# Mutational analysis of a minibinder against a HigA antitoxin

The target was a HigA family addiction module antitoxin from Xanthocytophaga, possibly a single domain of the protein. The site comprised its N-terminal segment, the helix that follows, a nearby loop and part of a C-terminal helix.

Target: MQKMTIHPGLIIKSYLTQGQISSSFAAQKMGMHASQFCDILNGKRDLNSRVALLLEQEFGYSARELMHLQAEYDLEKERSLLTKQGLLP

Starting design: MEKAKKRLKKLLKFLEENPMDEEERKNKLYSSMADNILEMIKENPEELEETRKILIKLFKKGFKEEDLPFYKENFEFIFDFNLSLFEKFKKQ

A model of the two together, with the target as the first chain:
């Protein structure tokens, strides 16, 4: 079982950095506000499938892999909360 | 190595002086970790295992006890991911 607590925004940021693409340029290409995109990169906003598909369209990053990371992040975060509340072991 | 230590020290001081929710704090720490991993891989591509040993020990001190059960696995994921990215873009 994987204990992943890494927000996919960190992965997206690494992709952009390696490709020498600024976050503002990426947001512009994706047609979204730079502040909203930066919130995703910094883990303040969830990645949704719309943004994941735009990233795949514009830069070739696998939307499936990114959404999988978001799902694992959500599950582990919620598992921790439910365990603290006594609703899971 | 000294660059990573100085950056972490500076980040920890910033986090202490600027309270934020725990999720945001953790994301900033992992983001700094990823940046430093990538930089050290680029600078020392022939010393990957030494780089791994140094950075996993260094960044551990930034995390609270409640986050330590996730730390090693998260570090290894971030390290391996950045290594695979470095290899991919080196060929391009």
């Amino acid at each position: 079982m994987q204990k992943m607590t890494i927000h996919p925004g960190l992965i997206i940021k690494s992709y952009l950095t390696q490709g020498q693409i600024s976050s503002s340029f990426a947001a512009q290409k994706m047609g979204m506000h730079a502040s909203q995109f930066c919130d995703i990169l910094n883990g303040k906003r969830d990645l949704n499938s719309r943004v994941a598909l735009l990233l795949e369209q514009e830069f070739g990053y696998s939307a499936r892999e990114l959404m999988h990371l978001q799902a694992e992040y959500d599950l582990e975060k919620e598992r921790s909360l439910l365990t603290k509340q006594g609703l899971l072991p | 190595m000294e660059k990573a230590k100085k950056r972490l020290k500076k980040l920890l001081k910033f986090l202490e002086e600027n309270p934020m929710d725990e999720e945001e704090r953790k994301n900033k720490l992992y983001s700094s970790m990823a940046d430093n991993i990538l930089e050290m891989i680029k600078e020392n591509p022939e010393e990957l295992e030494e780089t791994r040993k140094i950075l996993i020990k260094l960044f551990k001190k930034g995390f609270k006890e409640e986050d330590l059960p996730f730390y090693k696995e998260n570090f290894e994921f971030i390290f391996d991911f950045n290594l695979s990215l470095f290899e991919k873009f080196k060929k391009q």

The 92-residue binder faced this site with helices 2 and 4. All structures and changes in binding were computed, not measured. Each candidate carried binder mutations and was compared with the baseline, the best design up to that point.

## 1. Y30Q

Binder Y30, in helix 2, packed against target I6. Glutamine here was predicted to be strongly deleterious. No reliable complex emerged, perhaps because an amide covers isoleucine less well than an aromatic ring does.

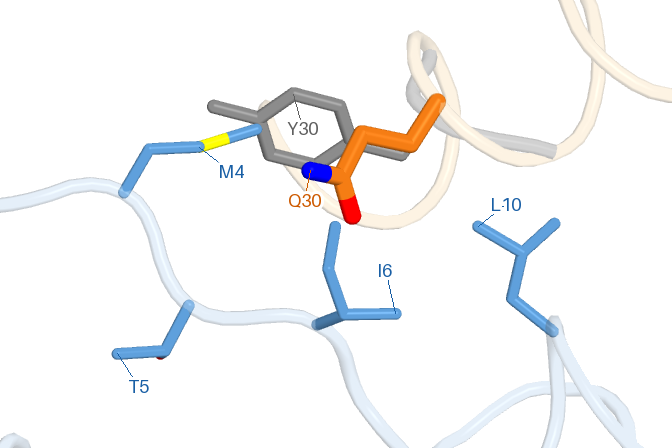
Y30Q near M4, T5, I6 and L10, with the old side chain gray, the new one orange and target residues blue. These views use one predicted model apiece and draw its polar contacts as dashes; a bond that most other predictions lack is treated as absent in the text.

## 2. L38Q

L38, further along helix 2, rested on target Q18. Predicted affinity rose with glutamine, and this candidate became the baseline. Q38 hydrogen-bonded to target S14 and packed on T17. A better fit against this polar stretch may have helped, although contacts also shifted elsewhere.

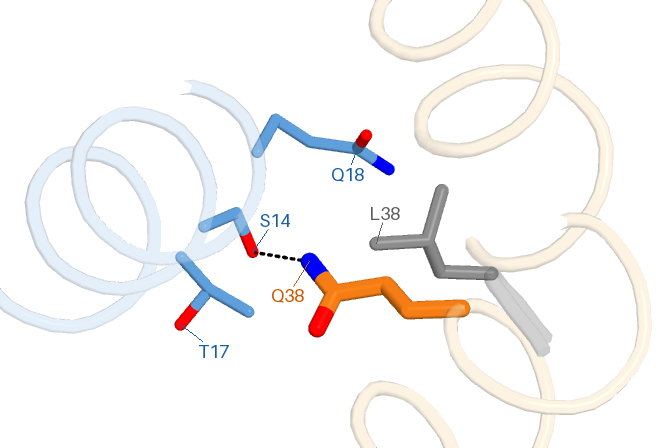
L38Q beside target S14, T17 and Q18.

## 3. E23S, E24Q, F77M, F89Y

Binder E23 hydrogen-bonded to target Y73 and formed a salt bridge with K77, while E24 grazed target K44. In helix 4, F77 contacted target K3 and I6, and F89 contacted Q18 and G19. The candidate was far less likely to bind, by the model, and had no dependable pose. Lost charge pairing and altered aromatic packing were both plausible causes.

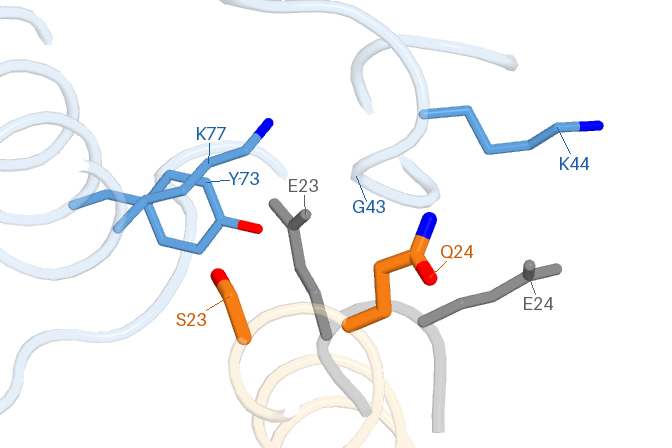
E23S and E24Q near target G43, K44, Y73 and K77.

## 4. N27P, A34I, E73S, N74Y

In helix 2, N27 touched target L10 and A34 brushed S14. In helix 4, E73 lay against target Q2 and K3, and N74 hydrogen-bonded to the M4 backbone. Predicted affinity fell sharply. The binder could not be placed with confidence. Proline may have disrupted helix 2, but its effect was not isolated.

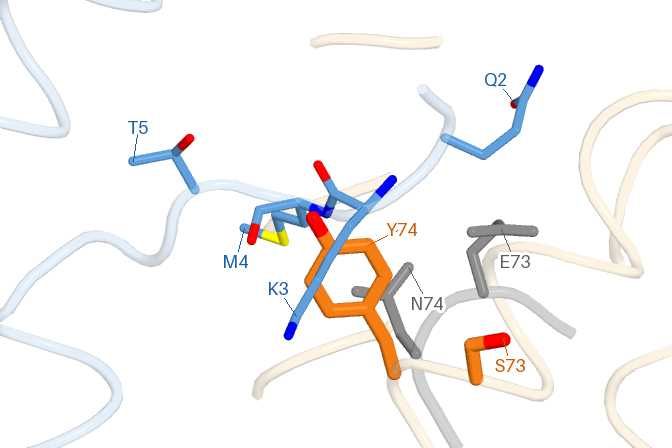
N74Y and E73S, overlaid on the baseline pose, near target Q2, K3, M4 and T5.

## 5. Q38I

Binder Q38 hydrogen-bonded to target S14 and contacted T17. Isoleucine was predicted to be strongly beneficial and entered the baseline. I38 packed on target T17 and Q18, and binder S31 regained a hydrogen bond to target K13. The compact, branched side chain probably suited the carbon atoms of these polar residues, making a hydrogen bond at position 38 dispensable.

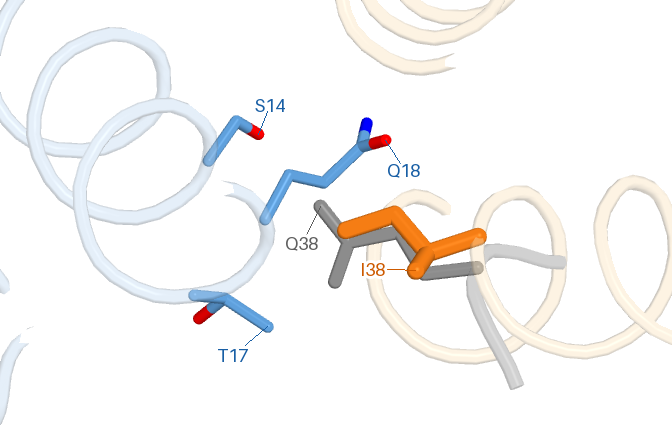
Q38I beside target S14, T17 and Q18.

## 6. N27Q, F70M, E73K, F77V

Binder N27 lightly touched target H7, N42, G43 and Y73. In helix 4, F70 packed on target T5 and E76, E73 grazed K3, and F77 covered M4, I11 and L69. Together, the mutations were predicted to be highly deleterious. V77 reached target M4 and I6 but not I11 or L69, and binder E23 lost its bonds to target Y73 and K77. Either loss could have contributed.

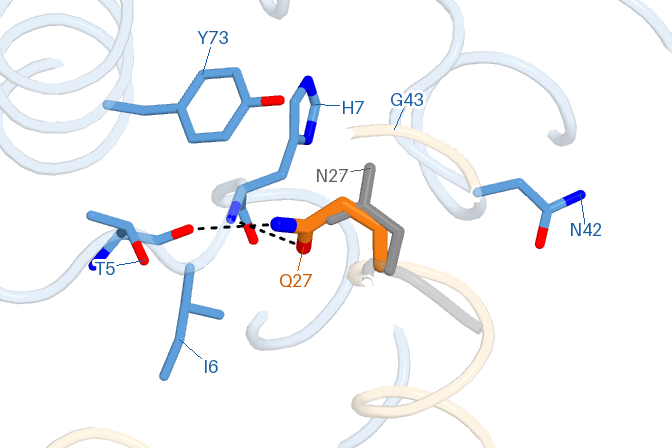
N27Q near target T5, I6, H7, N42, G43 and Y73.

## 7. Y71S

Y71, in helix 4, had no persistent target contact. Its replacement was predicted to be neutral and was not retained. Serine made no steady contact either, consistent with a position outside the interface.

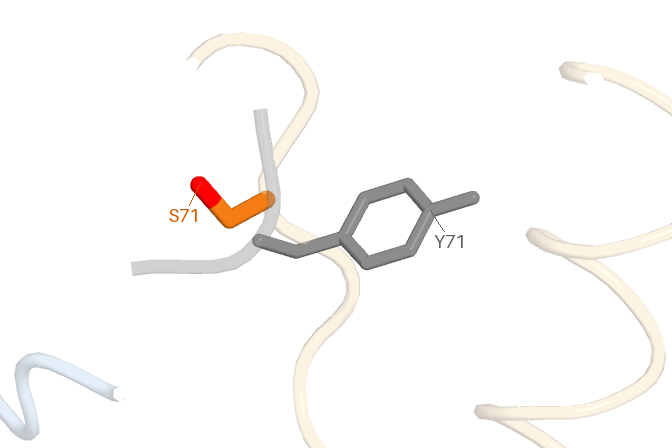
Y71S, with no target residue close enough to draw.

## 8. E24I, Y30T, F70H, F86E

Binder E24 formed a salt bridge with target K44, Y30 packed on I6, and F70 met T5 and E76. The backbone of F86, in helix 4, hydrogen-bonded to target Q18. By the model, binding became much less likely. No credible pose remained. Removing the Y30 ring was a suspect, as in candidate 1, though the other mutations confounded this reading.

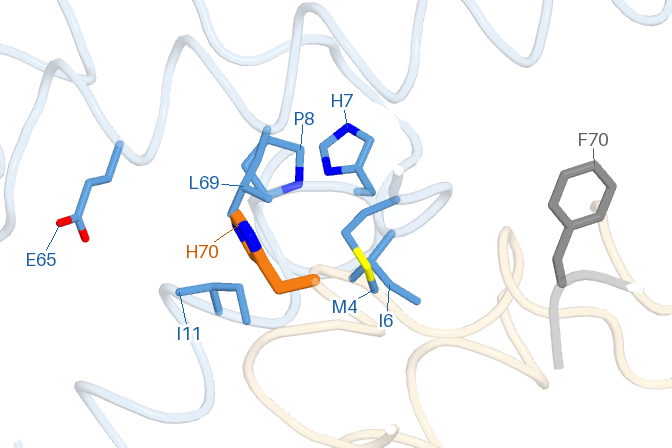
F70H, overlaid on the baseline pose, near target M4, I6, H7, P8, I11, E65 and L69.

## 9. N27F

Binder N27 made only glancing contact with target H7, N42, G43 and Y73. With phenylalanine, predicted affinity fell. The ring packed on target H7, L10, K13 and L41 to G43, while binder A34 lost target L10. Its bulk may have hindered the seating of helix 2.

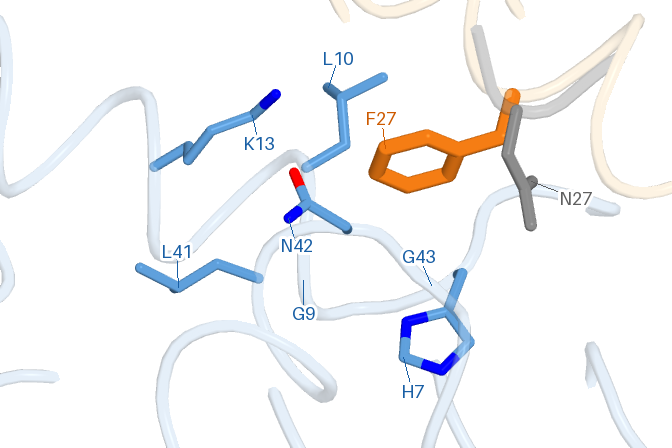
N27F among target H7, G9, L10, K13, L41, N42 and G43.

## 10. I38H

Binder I38 lay against target T17 and Q18. Histidine was predicted to be severely deleterious. H38 kept both contacts and hydrogen-bonded to Q18, but binder E24, S31 and I78 lost their links to target K44, K13 and L10, respectively. The rigid ring possibly fitted at its neighbors' expense.

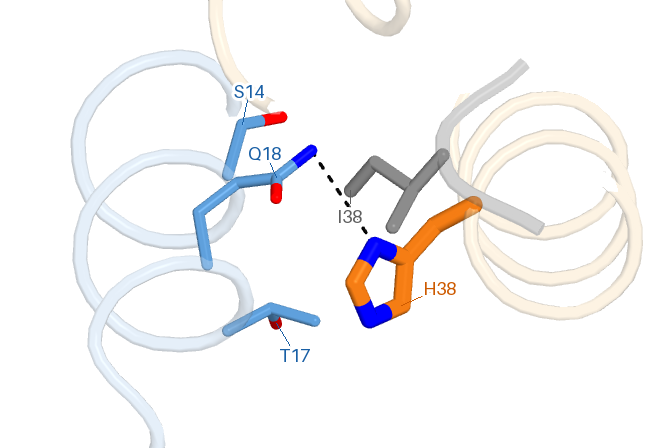
I38H beside target S14, T17 and Q18.

## 11. F70P

Binder F70 packed on target T5 and E76. Proline left predicted affinity essentially unchanged and was not adopted. P70 only skimmed target K3 and T5, while binder N74 gained a hydrogen bond to the T5 backbone. The ring appeared to be expendable.

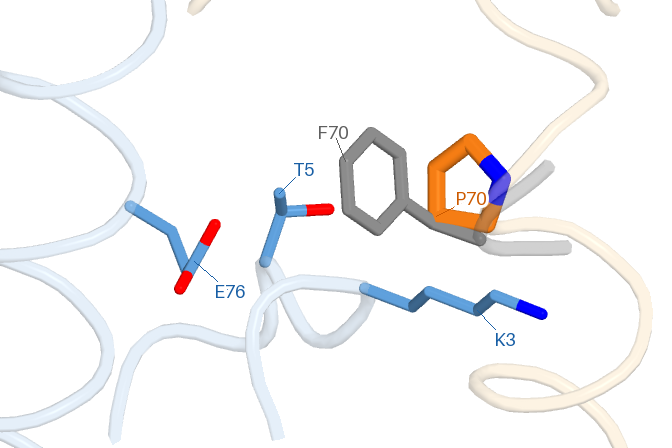
F70P near target K3, T5 and E76.

## 12. E23D, F81Y, N82A, F89M

Binder E23 engaged target Y73 and K77. Along helix 4, F81 packed on target I11, S14 and Y15, N82 hydrogen-bonded to S14 and Q18, and F89 rested on Q18 and G19. A steep fall in predicted affinity followed, with no trustworthy pose. Alanine cannot make the side-chain hydrogen bonds of N82, one of several possible explanations.

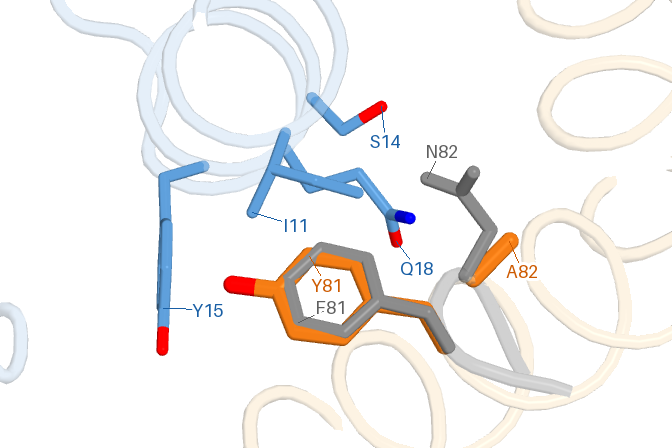
F81Y and N82A, overlaid on the baseline pose, near target I11, S14, Y15 and Q18.

## 13. D21S, K26Q, I78L, F86Y

Neither binder D21, in a loop, nor K26, in helix 2, steadily touched the target. I78 packed on target I6 and L10, and the F86 backbone bonded to Q18. The combination was predicted to be beneficial, and all four mutations joined the baseline.

S21 remained unengaged, Q26 packed on target M4, L78 kept I6, and Y86 preserved the backbone bond. Binder D35 gained a salt bridge with target K13, and binder E66 a hydrogen bond to the target M1 backbone. Closer engagement of the target's N-terminus may have helped, but no single mutation could be credited.

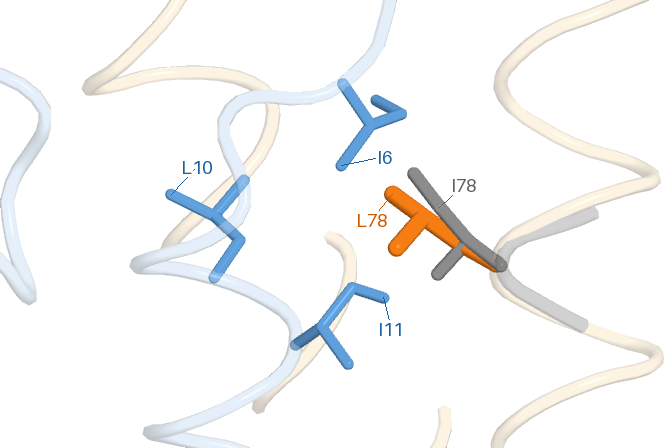
I78L near target I6, L10 and I11.

## 14. E22D, E24L, F70S, Y86F

Binder E22 and E24 grazed target Q2 and K44, respectively, while F70 packed on M1 and K3 and the Y86 backbone bonded to Q18. This candidate was less likely to bind, by the model. D22 and L24 had no steady contacts, S70 only brushed the target, and F86 kept the backbone bond. Binder E66 released target M1, suggesting a looser hold on the N-terminus.

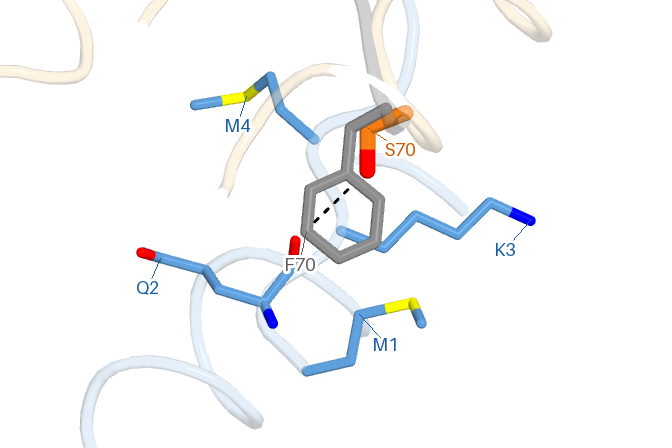
F70S near target M1, Q2, K3 and M4.

## 15. E24D

Binder E24 had only marginal contact with target K44. Shortening it to aspartate lowered predicted affinity greatly. D24 made no lasting contact, the pose shifted, and binder E23 lost target M4 and Y73. The local contacts did not explain so large an effect.

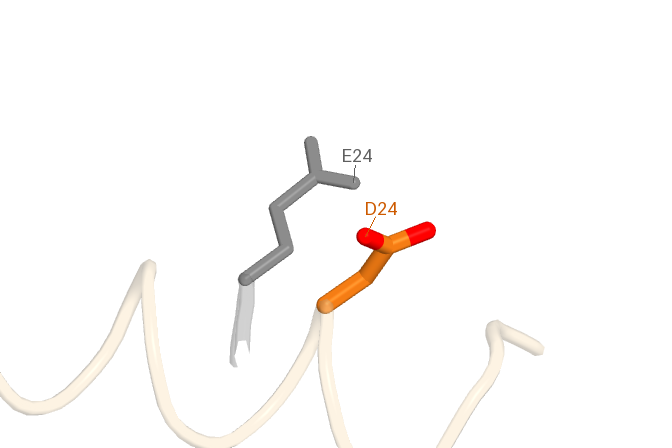
E24D, with the old binder overlaid on the new pose and no target residue near enough to draw.

## 16. N27F

In this baseline, binder N27 hydrogen-bonded to target Y73. Phenylalanine was predicted to be deleterious. F27 packed on target H7, L10, N42 and G43, but binder E23, Y30 and D35 lost target M4, I6 and K13, respectively. As in candidate 9, added bulk seemed to disturb helix 2.

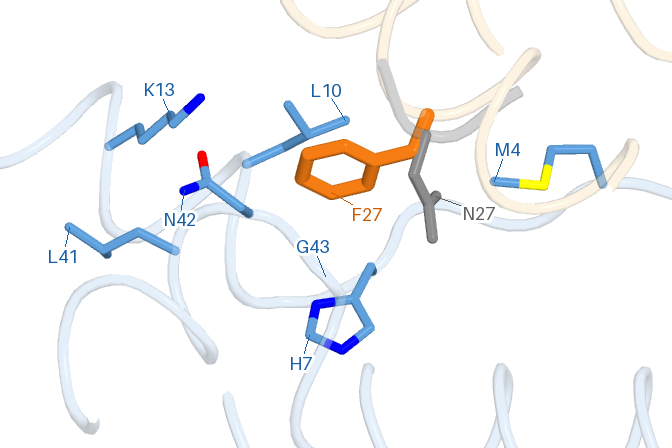
N27F among target M4, H7, L10, K13, L41, N42 and G43.

## Final design and target preferences

Candidate 13 was the best overall, carrying D21S, K26Q, L38I, I78L and F86Y. Its modelled interface was confident and its predicted affinity far above that of the starting design.

Final design: MEKAKKRLKKLLKFLEENPMSEEERQNKLYSSMADNIIEMIKENPEELEETRKILIKLFKKGFKEEDLPFYKENFEFLFDFNLSLYEKFKKQ

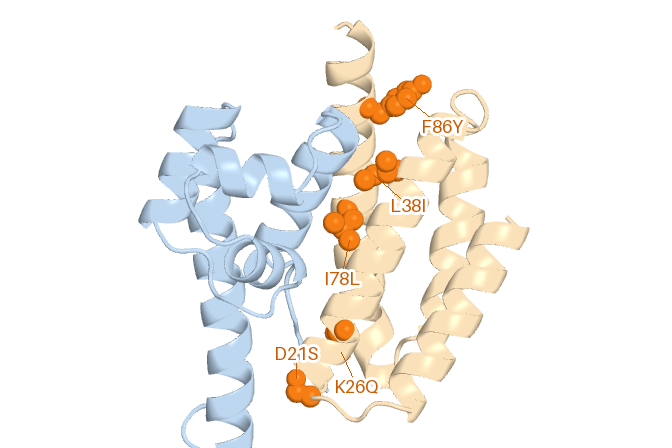
The final complex, with the target pale blue, the binder pale orange and side chains that differ from the start as orange spheres.

The predictions favored isoleucine at binder position 38, against target S14, T17 and Q18, and tyrosine at 30, over target I6. Helix 4 supplied nonpolar packing through F77, L78, F81, L85 and F89, spanning target I6, I11, S14, Y15, Q18 and G19. These five were never varied alone, so their individual importance remained uncertain.

The favored polar contacts joined binder E23 to target Y73 and K77, N27 to Y73, S31 and D35 to K13, N74 to the M4 backbone, and N82 to S14 and Q18. Binder positions 70 and 71 each tolerated a substitution. The predictions argued against glutamine at 30, histidine at 38, phenylalanine at 27 and aspartate at 24, and against adding local contacts that cost the binder its fit elsewhere.